Interviewer: What is the target?

Designer: A cupin domain-containing protein from Alphaproteobacteria, possibly just one domain of it. The binder is an antibody Fv.

Interviewer: The target sequence is: MVVASRSGAKLNMNIAALKEKLAADGFREIDVLEWEADRFNETHSHPYTARAYILSGTLTVDCGTEATTCGKGDEFTLEPNIPHTERAGPEGVKFVFGIKR

The starting heavy and light chains are: VH: DVQLQESGPSLVKPSQTLSLTCSVTGDSVSKNIWSWIRKFPGNRLEYMGYVDYAGYAYYNPSLKSRISITRDTSKNQYYLDLNSVTTEDTATYYCANLNLGYWGQGTLVTVSA VL: DIVLTQSPATLSVTPGNSVSLSCRASQSVGNYLHWYQQKSHESPRLLIKAASQRVSGIPSRFSGSGSGTDFTLSINSVETEDFGMYFCQQSKSVNPTFGGGTKLEIK

Predicted starting complex, target first:
């Protein structure tokens, strides 16, 4: 299940604060990723929960039955073992990412 | 430009572990999904597995008990270990990024007594 | 696993003629079907992505079509540098699979 939400408090969306929030929520291996425009990651899956905060651009996660597009200030969470593709928008995407095993 | 280069032995004895290194330039190993693929004599291609940008490795179920794919982000390398090889593991081994369509030059590994 | 069946296994052609190569999937892959060329002693080269999207730098004589289970790679006016192996690959499932290949050779 991909869960996306828009935060009304995104005014404090700096990287250090987002990393601390991910860590406090139990996420690990936290990093910042930046993908070029129109990057498409082919179908893959993983046994961890993934969570990301979008800093700029857009990211579309397609799970086959539905696709979710997230932009600046959005959070998404991807549950374990869901096959999905990922596509960066026309301006790329930058996001803070972490996993929970 | 992203470039991938395989390195490792060209000859491995049966029952040993086949170990290969892929060196990546032009992109960070920590920021993408990186694969191993092999081509058998007779031109059959087999996807072996990947390591993702969080360090998780996926393995083709046909190899799952024998394969390990790992990475070293400080060296910008990722690795293949295939245990308990037989002559049926003789193949050309490629590291690759399928999303970008970039492949290494391939390295022939022969498994022979 | 999704099985990809390529036909014919071998295609003999005189340069200047056009050919079509077939790839059939055992179940729908949508447009997640890609075409590679591999010449002797070279790595695979991605030609067509997502069934019909020619990769930058690939000559316009290459084109792809199809969706679901039936896919075609077309080469209009084959040139001598086009001889070699052609593979299809699906990325619909987590475990990508490849077709058995079509050898394009000079007649």

Where is the site?

Designer: It spans strand residues, including Leu33, Trp35, Arg39, Glu86, Phe97 and Ile99, and loops, notably Glu42 to Tyr48. Antibody residues are marked heavy or light and numbered sequentially along each chain; unmarked residues are the target's. Nothing here has been made or tested, so all structures and binding effects are predictions.

Interviewer: Does arginine in place of light Ser91 improve affinity?

Designer: Yes, predicted affinity improves greatly. This CDR-L3 serine hydrogen-bonds to Glu42. Arginine forms a salt bridge there and keeps the backbone hydrogen bond to Thr43. The charge pairing probably outweighs a lost bond between heavy Asn32 and Arg39. This mutant becomes the template, the design that further substitutions build on.

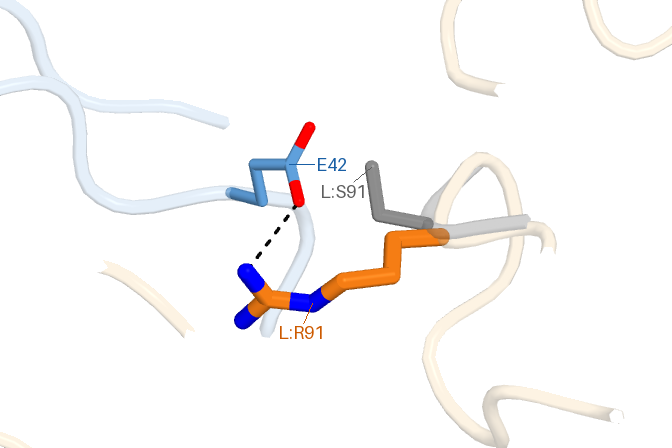
Arginine in place of light Ser91 beside Glu42, with the old side chain gray, the new one orange and the target blue. In every panel, a dashed line is a polar contact in that particular model; the text follows the consensus of the predictions, so the two can differ.

Interviewer: Evaluate leucine in place of heavy Asp52.

Designer: Computed affinity decreases sharply. The CDR-H2 aspartate hydrogen-bonds to Tyr48, which leucine's side chain cannot do. Leucine rests against His44 and His46 instead, apparently a poor exchange, and heavy Lys31 loses its backbone bond to Trp35. The template stays.

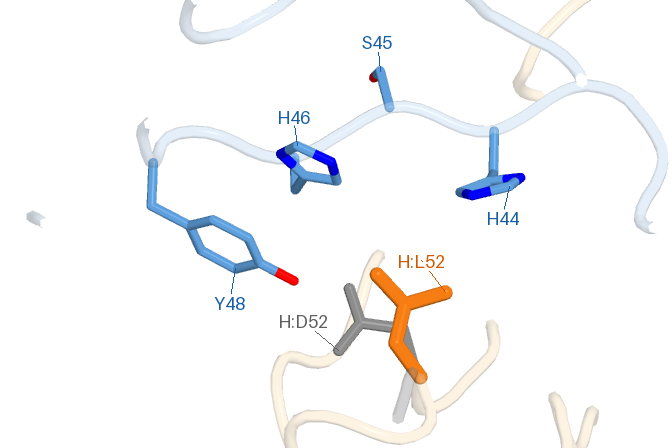
Leucine in place of heavy Asp52, with His44, Ser45, His46 and Tyr48.

Interviewer: Would serine in place of heavy Ile33 be an improvement?

Designer: No, a large predicted setback. This CDR-H1 isoleucine lies against His44, whereas serine makes no lasting contact with the target. Losing that nonpolar surface may loosen the surrounding fit, since contacts with Trp35, Ser45 and Glu86 also go. Isoleucine stays.

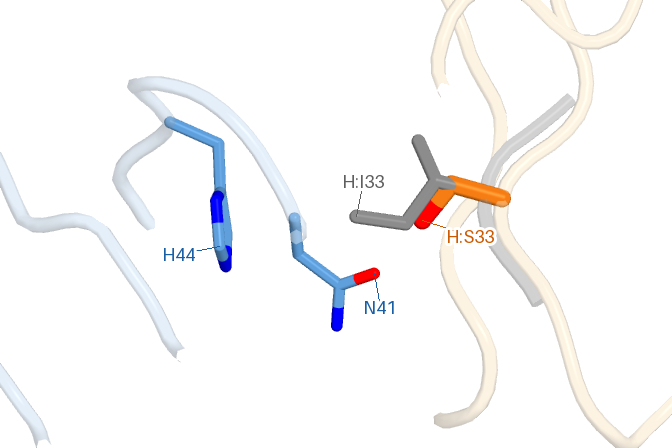
Serine in place of heavy Ile33, with Asn41 and His44.

Interviewer: Take glutamate in place of heavy Asp27, lysine in place of light Tyr32 and glutamate in place of light Arg91. Does that gain or lose affinity?

Designer: It is predicted to lose a great deal, and the template stands. Heavy Asp27 only grazes Arg39, while light Tyr32 in CDR-L1 leans on Phe40. The mutant has no reliable modelled placement. An acid facing Glu42 could repel it, but no substitution can be blamed alone.

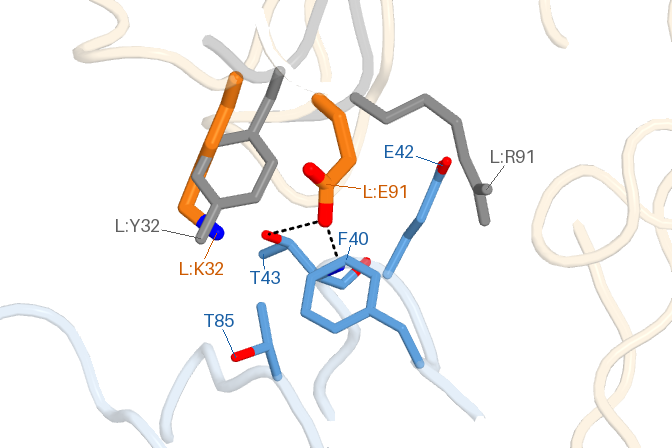
Glutamate in place of light Arg91 and lysine in place of light Tyr32, with Phe40, Glu42, Thr43 and Thr85.

Interviewer: Would I get a better binder with glutamate in place of heavy Asp27, tryptophan in place of heavy Ile33 and histidine in place of heavy Tyr56?

Designer: No, a much worse one is expected, so none is kept. Heavy Tyr56 in CDR-H2 covers His46, Pro47 and Tyr48. Histidine offers less surface, and tryptophan might crowd His44, but the mutant's position is too uncertain to tell.

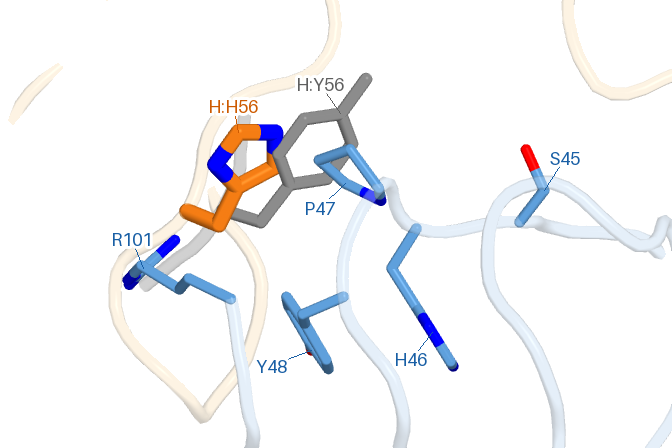
Histidine in place of heavy Tyr56, with Ser45, His46, Pro47, Tyr48 and Arg101.

Interviewer: Does affinity improve with threonine in place of heavy Asn99, glutamate in place of light His34 and tyrosine in place of light Arg91?

Designer: No, predicted affinity drops steeply, and the template is unchanged. Heavy Asn99 in CDR-H3 hydrogen-bonds to Asn41 and the Glu42 backbone, and light His34 in CDR-L1 bonds to Glu42. No dependable arrangement emerges, plausibly because that glutamate's partners all change together and an acid arrives nearby.

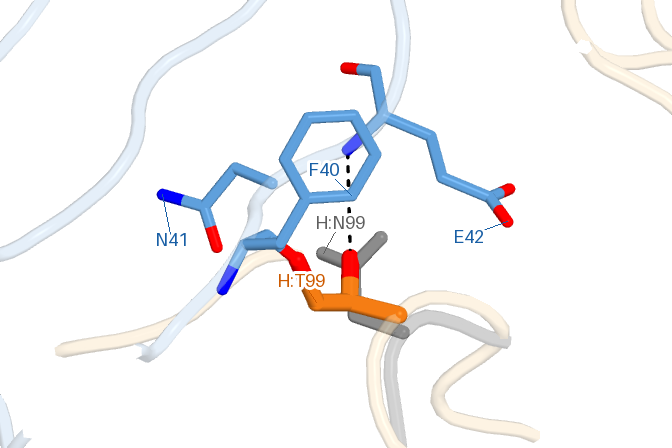
Threonine in place of heavy Asn99, with Phe40, Asn41 and Glu42.

Interviewer: Evaluate serine in place of heavy Asn32, threonine in place of heavy Tyr50 and glutamate in place of heavy Asp52.

Designer: Modelled affinity decreases greatly. The CDR-H1 serine gains a hydrogen bond to Arg39, and glutamate preserves the one to Tyr48. But threonine in CDR-H2 gives up tyrosine's contact with His44 and its bond to the Ser45 backbone. Heavy Ile33 also leaves His44, and heavy Lys31 loses its backbone bonds. The causes can't be separated, and the template stays.

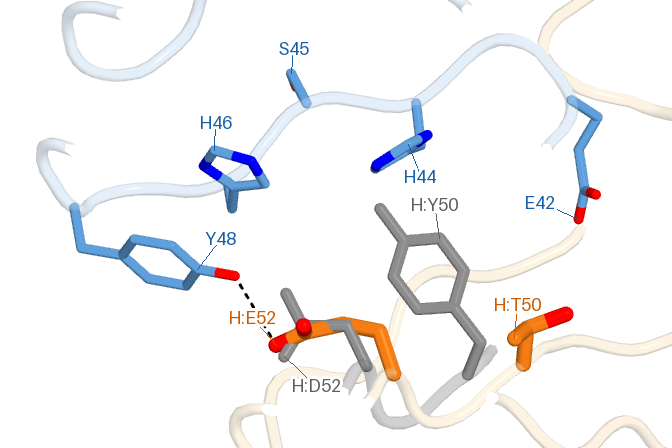
Glutamate in place of heavy Asp52 and threonine in place of heavy Tyr50, with Glu42, His44, Ser45, His46 and Tyr48.

Interviewer: Would arginine in place of heavy Tyr56, glycine in place of heavy Asn99 and isoleucine in place of light Ser93 improve on the template?

Designer: No, a major predicted setback, so they are dropped. Light Ser93 in CDR-L3 merely brushes Thr43. The other substitutions remove the ring against Pro47 and Tyr48 and the amide beside Asn41. Either might matter, but the complex can't be modelled with confidence.

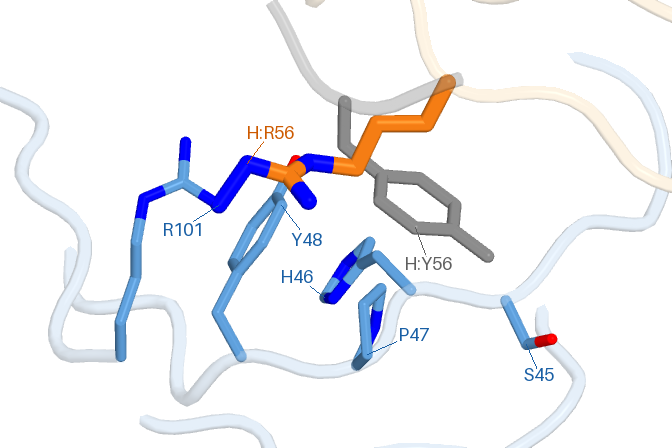
Arginine in place of heavy Tyr56, with Ser45, His46, Pro47, Tyr48 and Arg101.

Interviewer: Does alanine in place of heavy Ile33 gain or lose affinity?

Designer: It loses heavily in the prediction, and isoleucine remains. Like serine, alanine fails to hold His44, and new hydrogen bonds from its neighbours don't compensate. Since small polar and small nonpolar residues both fare badly, isoleucine's bulk seems to matter.

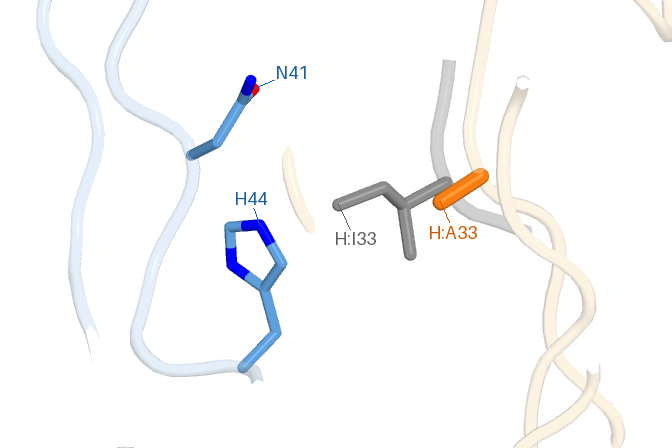
Alanine in place of heavy Ile33, with Asn41 and His44.

Interviewer: Would leucine in place of light Val94 give a better binder?

Designer: No, a worse one is predicted, so valine stays. This CDR-L3 residue sits against His44, Ser45 and Pro83. Leucine keeps those and adds Thr43, but heavy Ala54 loses touch with Phe97. The longer side chain may shift the antibody, though the contacts don't settle it.

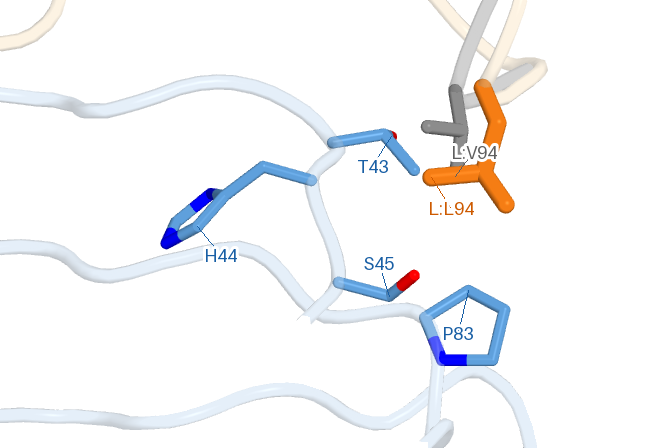
Leucine in place of light Val94, with Thr43, His44, Ser45 and Pro83.

Interviewer: Does phenylalanine in place of heavy Tyr53 improve affinity?

Designer: No, computed affinity drops. This CDR-H2 tyrosine nestles among Leu33, Trp35 and Phe97 and hydrogen-bonds to Glu86. Phenylalanine retains only Trp35, suggesting that the hydroxyl helps seat the ring. The template keeps tyrosine.

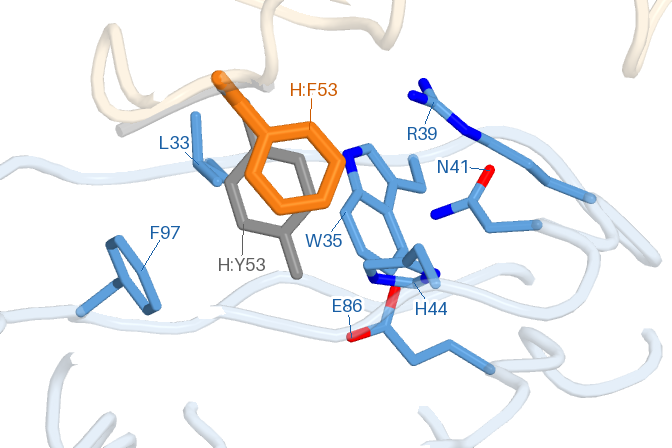
Phenylalanine in place of heavy Tyr53, with Leu33, Trp35, Arg39, Asn41, His44, Glu86 and Phe97.

Interviewer: Evaluate asparagine in place of heavy Tyr53, tryptophan in place of heavy Ala54 and isoleucine in place of heavy Tyr56.

Designer: Predicted affinity decreases sharply, and none is carried forward. Heavy Ala54 fits against Tyr48, Phe97 and Ile99. Tryptophan may be too large there, and CDR-H2 also loses both flanking rings. Without a trustworthy structure, that remains conjecture.

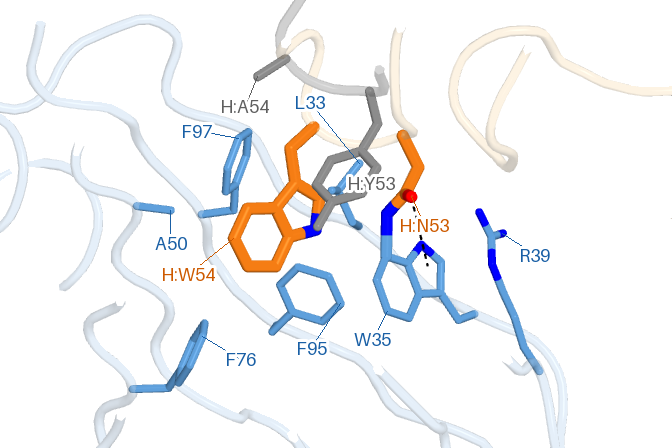
Tryptophan in place of heavy Ala54 and asparagine in place of heavy Tyr53, with target residues including Leu33, Trp35 and Phe97.

Interviewer: Would serine in place of heavy Gly101 be an improvement?

Designer: Yes, a predicted improvement, and this becomes the template. Neither residue holds a contact with the target from this CDR-H3 position. However, heavy Leu98 now meets Asn41 and Glu42, and heavy Asn32 bonds to Arg39 again, although the light Arg91 salt bridge lapses. Serine is less flexible than glycine and may act indirectly by shaping the loop.

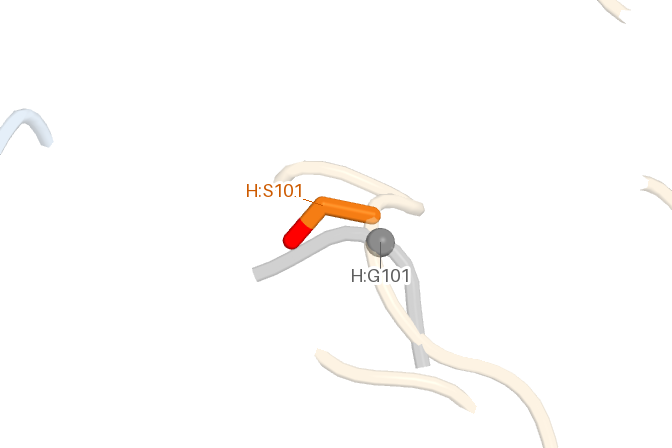
Serine in place of heavy Gly101, with no target residue close enough to be drawn.

Interviewer: With isoleucine in place of heavy Tyr53, lysine in place of heavy Leu98 and leucine in place of light Arg91, is affinity gained or lost?

Designer: Much is lost, by prediction, and the template stands. The mutant removes the ring beside Trp35, and the leucine and arginine against Glu42. Disturbing both patches could explain why no convincing binding mode appears, but the individual effects are unknown.

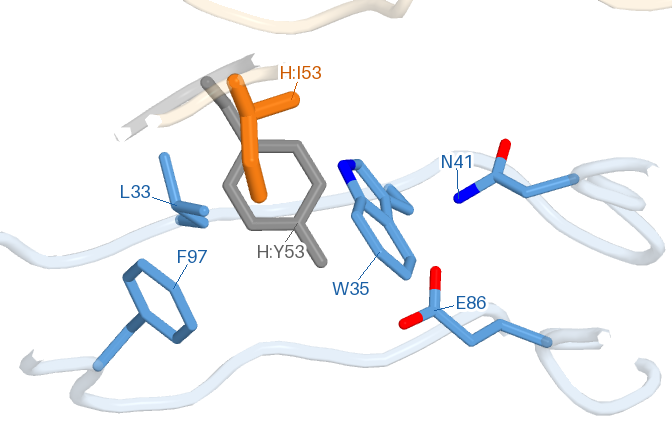
Isoleucine in place of heavy Tyr53, with Leu33, Trp35, Asn41, Glu86 and Phe97.

Interviewer: Would asparagine in place of heavy Tyr50, valine in place of heavy Ala54 and alanine in place of light Asn95 give a better binder?

Designer: Yes, a better one is expected, and all are kept. Valine retains alanine's contacts and reaches Glu29, perhaps filling the space more fully. Asparagine gives up tyrosine's hold on His44 and Ser45, while light position 95 in CDR-L3 has no lasting target contact either way. The light Arg91 salt bridge returns, and heavy Tyr53 loses its bond to Glu86. The credit belongs to the combination.

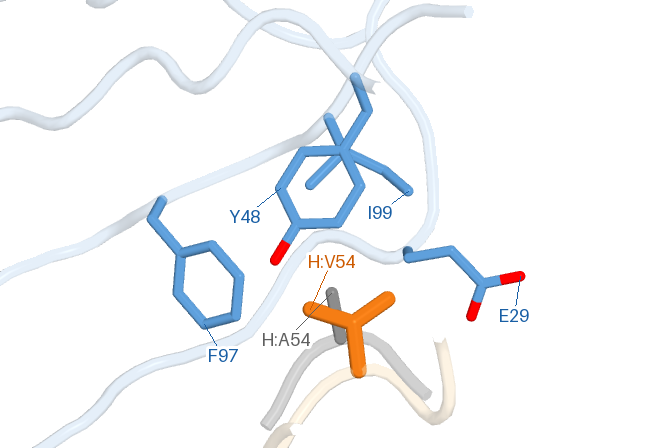
Valine in place of heavy Ala54, with Glu29, Tyr48, Phe97 and Ile99.

Interviewer: Which design is best overall?

Designer: That last mutant, predicted to bind far better than the start, with a confidently modelled interface. It carries light Arg91 and Ala95, and heavy Asn50, Val54 and Ser101.

Its sequence is: VH: DVQLQESGPSLVKPSQTLSLTCSVTGDSVSKNIWSWIRKFPGNRLEYMGNVDYVGYAYYNPSLKSRISITRDTSKNQYYLDLNSVTTEDTATYYCANLNLSYWGQGTLVTVSA VL: DIVLTQSPATLSVTPGNSVSLSCRASQSVGNYLHWYQQKSHESPRLLIKAASQRVSGIPSRFSGSGSGTDFTLSINSVETEDFGMYFCQQRKSVAPTFGGGTKLEIK

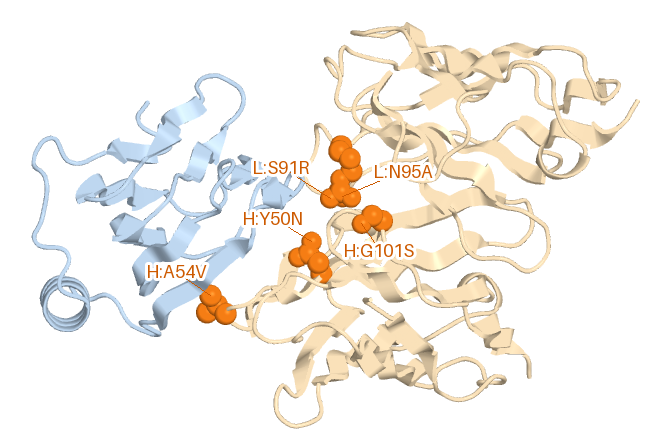
The final complex, with the target pale blue, the binder pale orange and side chains that differ from the start as orange spheres.

Interviewer: What does this target want from a binder?

Designer: The predictions favor arginine at light 91 facing Glu42, alongside light His34 and heavy Leu98 and Asn99. Around His44 they favor nonpolar side chains of the right size: isoleucine at heavy 33 and valine at light 94. CDR-H2 does best with a hydrogen-bonding aspartate at heavy 52 for Tyr48, and tyrosine at heavy 53 against Leu33, Trp35 and Phe97. Serine at heavy 101 seems to help indirectly.

Compact valine at heavy 54 and an aromatic ring at heavy 56 also suit the model, though neither is assessed alone, and heavy Tyr50 is replaceable in at least one combination. The predictions argue against shrinking heavy Ile33, or putting leucine at heavy 52 or light 94, or phenylalanine at heavy 53. More tentatively, they disfavor acids near Glu42 and replacing several central contact residues at once.